The site on this target is built mostly from strands and loops, with nonpolar side chains scattered among charges of both signs. A binder has to cover the greasy parts without burying a charge that has no partner. The target was a YhcH/YjgK/YiaL family protein from unclassified Anaerolineae, possibly a single domain of it, and the binder was a 75-residue helical miniprotein.

Target sequence: MIVDLLANSHLYRGLAPSIDRAFAYLRETDLAALEPGDYEIDGKNIFARALTYITRVPENGVWEAHRRYIDLQVMVLGDERVCYAPLSRLTPGAYDEAKDFLRLSGQGDVVTLSAGSFMLLWPTDGHMPCLAVNKPEPIKKVVIKIAVD

Starting binder sequence: SLETRKEAAVMFIKALRKASEKNADKETNKKYKKEFKKFFKAVPEATSEEELRKIYKQMYKAFPPLIEIIFEEQR

Predicted structure:
Amino acid sequence: MIVDLLANSHLYRGLAPSIDRAFAYLRETDLAALEPGDYEIDGKNIFARALTYITRVPENGVWEAHRRYIDLQVMVLGDERVCYAPLSRLTPGAYDEAKDFLRLSGQGDVVTLSAGSFMLLWPTDGHMPCLAVNKPEPIKKVVIKIAVD
Amino acid sequence: SLETRKEAAVMFIKALRKASEKNADKETNKKYKKEFKKFFKAVPEATSEEELRKIYKQMYKAFPPLIEIIFEEQR
Repeated sequence: MIVDLLANSHLYRGLAPSIDRAFAYLRETDLAALEPGDYEIDGKNIFARALTYITRVPENGVWEAHRRYIDLQVMVLGDERVCYAPLSRLTPGAYDEAKDFLRLSGQGDVVTLSAGSFMLLWPTDGHMPCLAVNKPEPIKKVVIKIAVD
Repeated sequence: SLETRKEAAVMFIKALRKASEKNADKETNKKYKKEFKKFFKAVPEATSEEELRKIYKQMYKAFPPLIEIIFEEQR
């Protein structure tokens, strides 16, 4: 798991060619202008998902992990909190293969993501995203999905 | 800032409209179209974050099925 400002993304160059390409897309794209939807970067190997939703109170949060994709989550407008724990500290539940969505239960530590921040999550990173900082409010987020293969 | 939160709210209303067109029947869409017009007008006119949060509550009351669809589709 990595949390930093997108402006500091140069510090993470060389982790993998696909991650470097994902950060290049983020630097070269007007993220505020993206309409909600999916955008191919390298077919199904690397794609961006522009999202908008209303953040939820922590009681309605869902712990998740992804087995097939690395998540590079970028806050574009608004703020959200994400609970984090290594997958080994969480109890696995059902896995939805079609959505690449592993449901989890447990507890973790809270990180606040503001506009211009990113969070990089590998399959071993359990997370509960979409949480309100104070009250539920609309946000815009871009998630780059990076195939682990 | 208030302007940034307004931008997020406008993008959210656009997403609700797309979800309505994709998922709701013809009669439900006509009903929702009037509500979308109201919120597209109200958000830019908000003068405080408190007023904008009141608009969010109104959207929750107007579009409960669509809000849940968007959230579940984005998992």

All structures and changes in binding came from computation, not experiment. Each candidate was made from the best design so far, the incumbent, and compared with it. Edits and numbered helices always refer to the binder.

The first candidate carried E73L, in helix 3. The starting design had no reliable pose, so the glutamate had no known partner. The candidate scored level with the start and was not kept. In its model, the backbone of L73 hydrogen-bonded to target R49, a contact that does not require leucine.

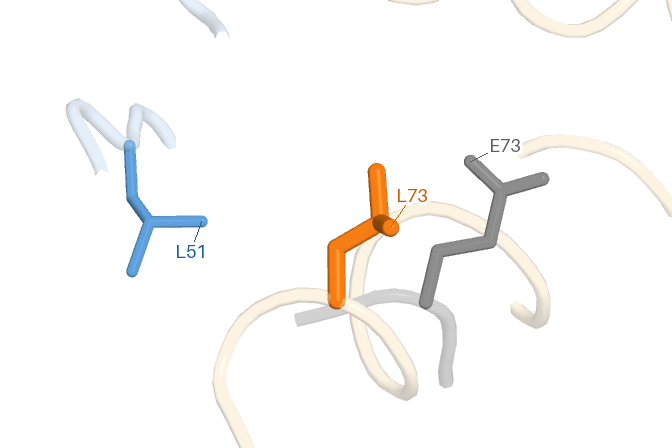
E73L beside target L51, with the old side chain in gray, the new one in orange and target residues in blue. Dashes in these pictures mark polar contacts in a single prediction; the text follows the consensus of the predictions, so the two can differ.

A8L replaced an alanine in helix 1, again with no dependable contacts to compare. It was predicted to boost binding greatly and became the incumbent. L8 lay against target L77, P138 and I139. The leucine probably reached a hydrophobic patch that a methyl group could not, giving the helix an anchor.

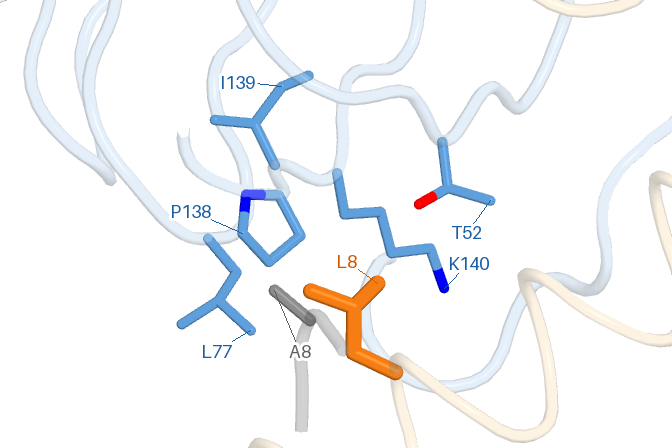
A8L with target T52, L77, P138, I139 and K140.

A15V enlarged a helix 1 alanine that rested on target P36. The predicted effect was negative. Valine still touched P36, but binder M11 moved away from target A33 and K140 toward T52, and binder R5 gained a salt bridge to target E137. A branched side chain may have nudged the helix out of place, and valine also favors helices less than alanine does.

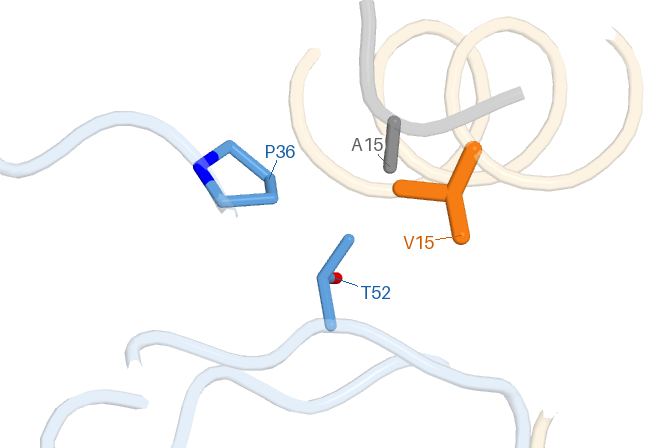
A15V with target P36 and T52.

K18F, F71Q and E73L came together. K18, in helix 1, had hydrogen-bonded to the backbone of target P36. In helix 3, F71 had touched target Y53, R56 and C130, and E73 had made a backbone hydrogen bond to target R49. This candidate scored above the incumbent, and all three edits were carried forward. F18 spread over target P36, G37, D38 and L51, while L73 kept the backbone bond and added side-chain contact with R49 and L51. Q71 found no lasting partner. New nonpolar coverage around L51 plausibly outweighed the lost ring, though no edit could be credited alone.

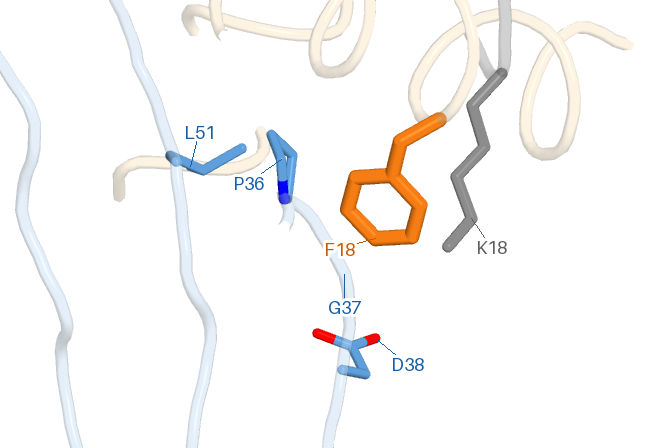
K18F with target P36, G37, D38 and L51.

The next candidate combined K14M, L73I and R75Q. K14, in helix 1, had touched target P36 and formed a salt bridge with E35, and L73 had held target R49 and L51. The terminal R75 had lain against target F101, with backbone hydrogen bonds to H66 and K145. The set was predicted to impair binding. M14 stayed in place without the salt bridge, I73 moved to target Y53 and C130, and Q75 made new hydrogen bonds to target Y53, Q73 and K141. These apparently did not repay the loss of the charge pair and the backbone bonds to R49 and H66.

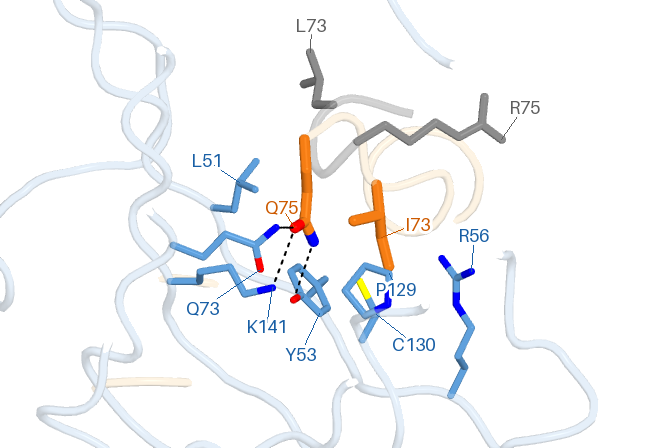
R75Q and L73I with target residues including L51, Y53, C130 and K141.

E72Q and L73M altered neighbors in helix 3, where E72 had paired with target K99 and L73 had leaned on target R49 and L51. The candidate scored below the incumbent. Q72 had no regular contact, and M73 kept L51 and the backbone bond but lost the side-chain contact with R49. Either the missing salt bridge or the looser fit could have been responsible.

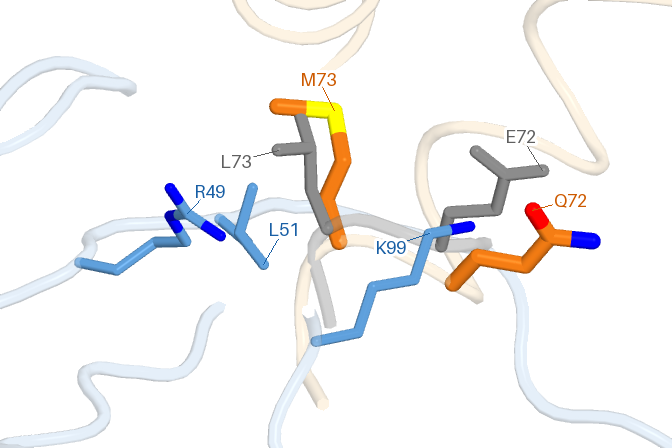
L73M and E72Q with target R49, L51 and K99.

A15L and F18S changed successive turns of helix 1. A15 had sat against target P36 and T52, and F18 had covered target P36 to D38 and L51. Together they were predicted to diminish binding sharply. The pose shifted: L15 touched only T52, S18 made no steady contact, and binder F12 left target T52 and Y53. Adding bulk at a close approach while removing a broad ring probably unseated the helix.

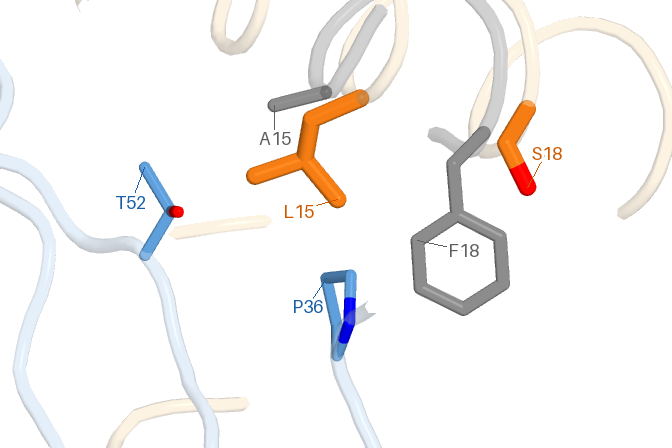
F18S and A15L with target P36 and T52, the old binder laid onto the new pose.

M11Q and K14L edited two helix 1 residues that met target E35, M11 by simple contact and K14 through its salt bridge. The predicted effect was negative. Q11 turned to target T52 and hydrogen-bonded to K140, while L14 still touched E35 and P36 but had no charge to offer. Leaving E35 without its partner was a plausible cost, although the glutamine may have contributed.

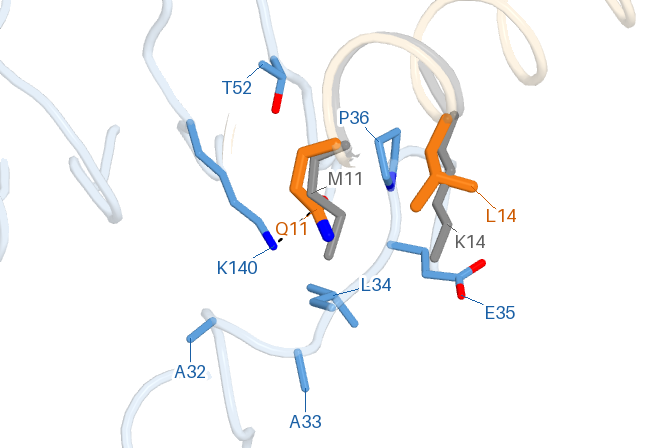
M11Q and K14L with target residues including E35, P36, T52 and K140.

F12Y and Q71Y placed a tyrosine in each of helices 1 and 3. F12 had lain along target T52, Y53 and I54, whereas Q71 had no consistent partner. The pair was predicted to improve binding, and both edits joined the incumbent. Y12 kept the same neighbors. Y71 recovered the contacts with target Y53, R56 and C130 that phenylalanine had once made, and added a hydrogen bond to the backbone of I54. That made position 71 the likelier source of the gain, but the edits were never separated.

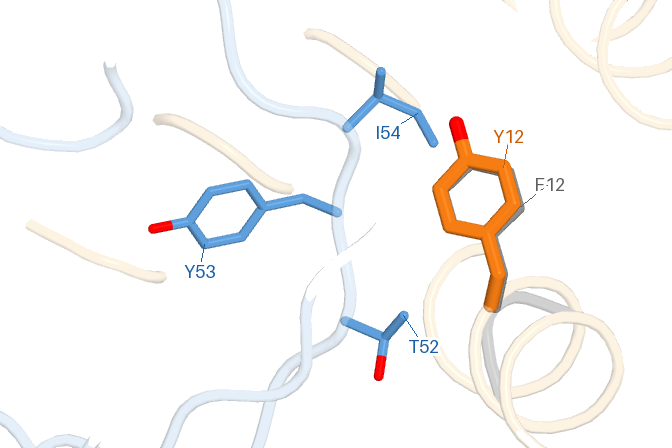
F12Y with target T52, Y53 and I54.

L8F put a ring in place of the leucine that now touched target T52, L77 and P138. It scored below the incumbent. F8 kept L77 and P138 and exchanged T52 for I139. Leucine had earlier made those same contacts, so they did not explain the drop; the patch may simply fit a branched aliphatic group better than a larger, flat one.

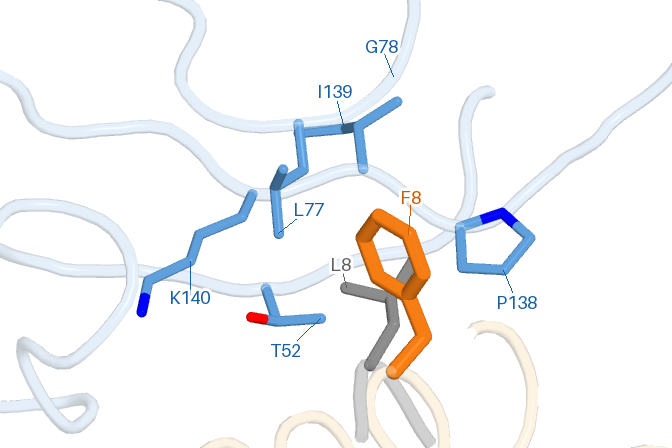
L8F with target residues including T52, L77, P138 and I139.

R75I changed the terminal arginine, which rested against target E64 and F101 and made backbone hydrogen bonds to H66 and K145. The edit was predicted to impair binding. I75 touched E64, H66 and F101 and kept the bond to K145, but the one to H66 disappeared. That loss, or the removal of a positive charge beside E64, probably accounted for the result.

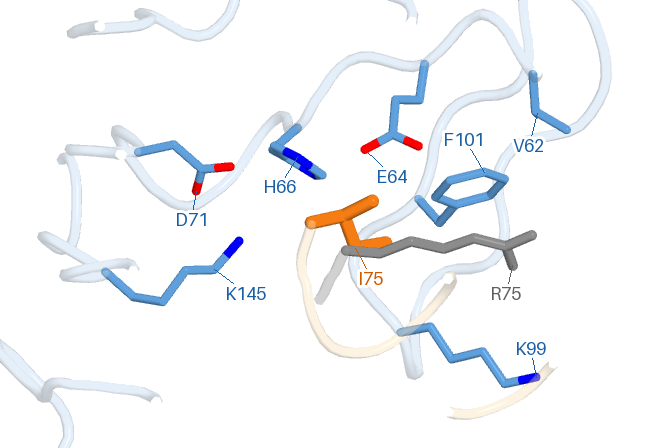
R75I with target residues including E64, H66, F101 and K145.

T4V, K14E and E72V were tried as a group. T4 only grazed target L77, and E72 by then only grazed target K99, while K14 still formed its salt bridge with target E35. The candidate scored far below the incumbent. Both valines remained marginal to the interface, but E14 put a negative charge next to E35. Turning attraction into repulsion was the most likely cause, though the valines could also have weakened their helices.

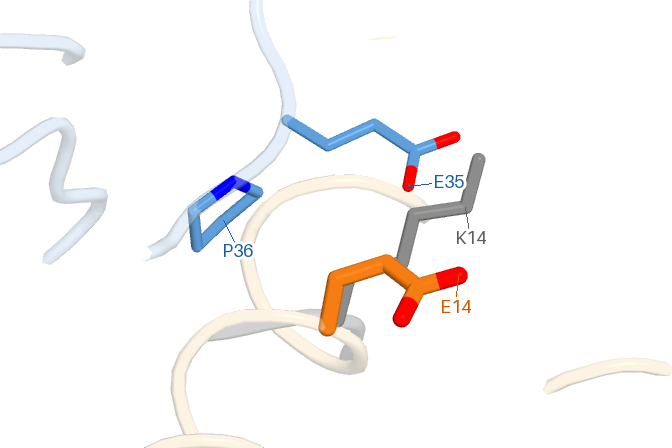
K14E with target E35 and P36.

M11R gave a positive charge to the position that leaned on target E35. The predicted effect was strongly negative. R11 did form a salt bridge with E35, along with hydrogen bonds to the backbone of target A32 and L34, but it also came close to target K140. Repulsion from that lysine and the cost of stripping water from arginine may have outweighed the new bonds.

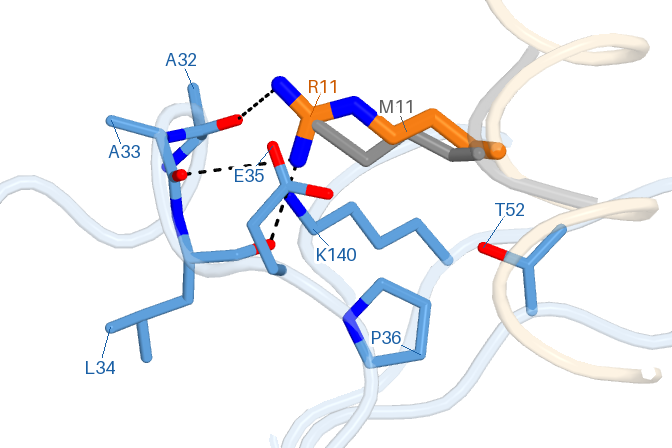
M11R with target residues including A32, L34, E35 and K140.

I70L and Y71K changed two helix 3 residues that shared target Y53, with Y71 also reaching target R56, C130 and the I54 backbone. They were predicted to diminish binding severely. L70 merely brushed target L51 and T52, and K71 hardly reached R56. In helix 1, F18 also lost most of its contacts. Giving up the Y53 surface seemed to loosen the whole interface, and lysine is a poor match for a nearby arginine.

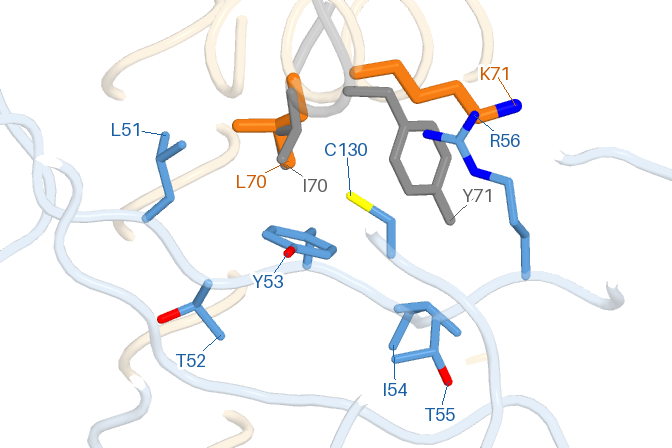
Y71K and I70L with target residues including L51, T52, Y53, I54 and R56.

F18V and Y71N replaced the rings that covered target P36 to D38 and L51 on one side, and target Y53, R56 and C130 on the other. This candidate fell far below the incumbent in score. V18 kept only a faint contact with P36, and N71 one with R56. Both side chains were probably too short to span those surfaces, though their shares of the loss were unknown.

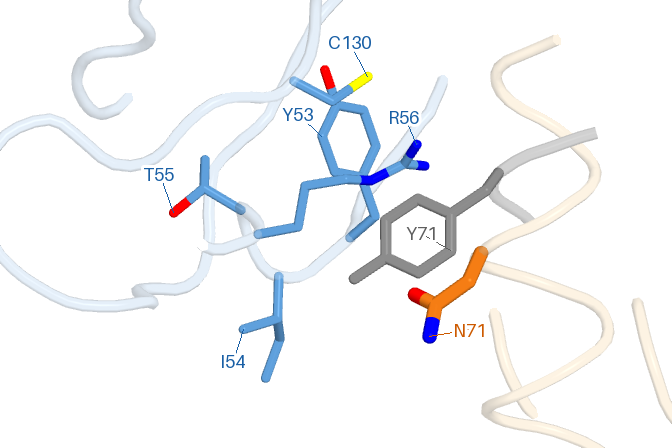
Y71N with target Y53, I54, T55, R56 and C130.

R5H changed a residue early in helix 1 that had no persistent contact with the target. The predicted effect was neutral, and the incumbent stayed. Histidine found no partner either, which suggested that this position lay outside the working interface.

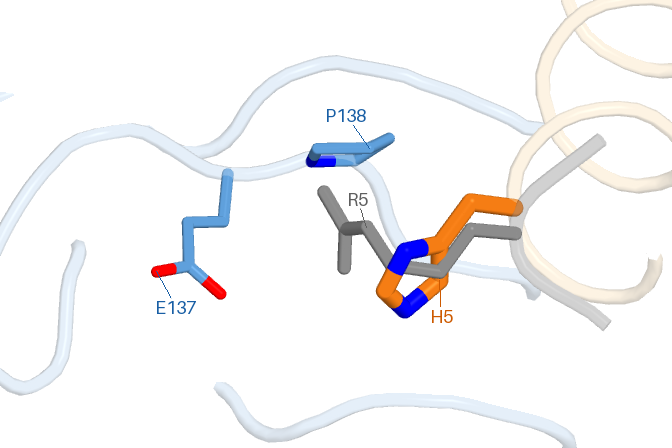
R5H with target E137 and P138.

F18Y, Y56H and R75K formed another candidate. F18 had covered target P36 to D38 and L51, binder Y56 in helix 3 had touched target I54 and P138, and R75 had engaged target E64, H66, F101 and K145. The combination was predicted to impair binding. Y18 kept its neighbors and added a hydrogen bond to D38, but H56 lost I54, and K75 lost E64 and the bond to H66. Those losses offered the simplest explanation, leaving the value of Y18 unresolved.

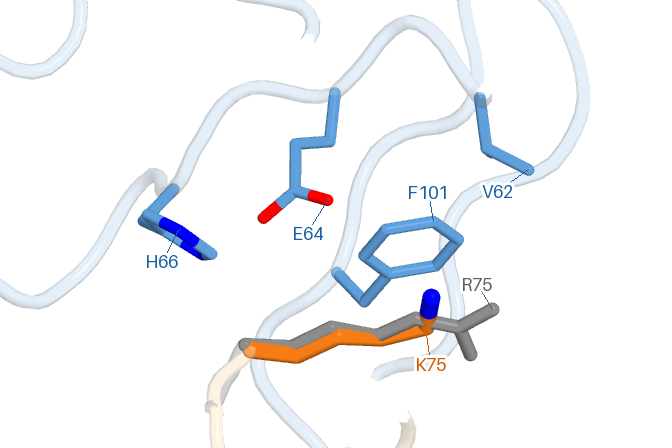
R75K with target V62, E64, H66 and F101.

The best design overall was the incumbent carrying A8L, F12Y, K18F, F71Y (by way of glutamine) and E73L. It scored far above the start, and its interface was modelled with confidence.

Final binder sequence: SLETRKELAVMYIKALRFASEKNADKETNKKYKKEFKKFFKAVPEATSEEELRKIYKQMYKAFPPLIEIIYELQR

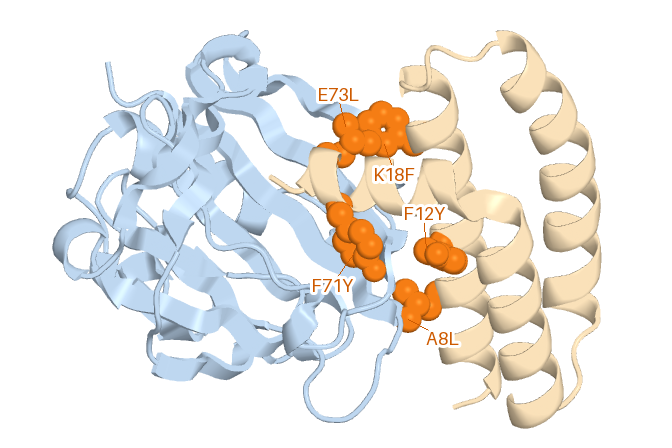
The final complex, with the target in pale blue, the binder in pale orange and side chains that differ from the start as orange spheres.

For this target, the predictions favored well-fitted nonpolar anchors with charge pairs around them. On helix 1, they favored leucine at 8 against target L77 and P138, an aromatic ring at 12 along target T52 to I54, a small alanine at 15, and a ring at 18 over target P36 to D38 and L51. Methionine at 11 and lysine at 14 suited target E35. On helix 3, the preferred arrangement had tyrosine at 56 against target I54 and P138, isoleucine at 70 and tyrosine at 71 around target Y53, and leucine at 73 against target R49 and L51. The terminal arginine outscored isoleucine beside target E64 and F101. Binder K22 and E68 paired with target D38 and R56, and binder Q74 hydrogen-bonded to target K141, but these three were never varied.

The predictions disfavored extra bulk at 15, phenylalanine at 8, arginine at 11, loss or reversal of the charge at 14, and small replacements for the rings at 18 and 71. Only the preferences at 8, 11, 15 and 75 were supported by single edits, so the rest remained inferences from combined ones.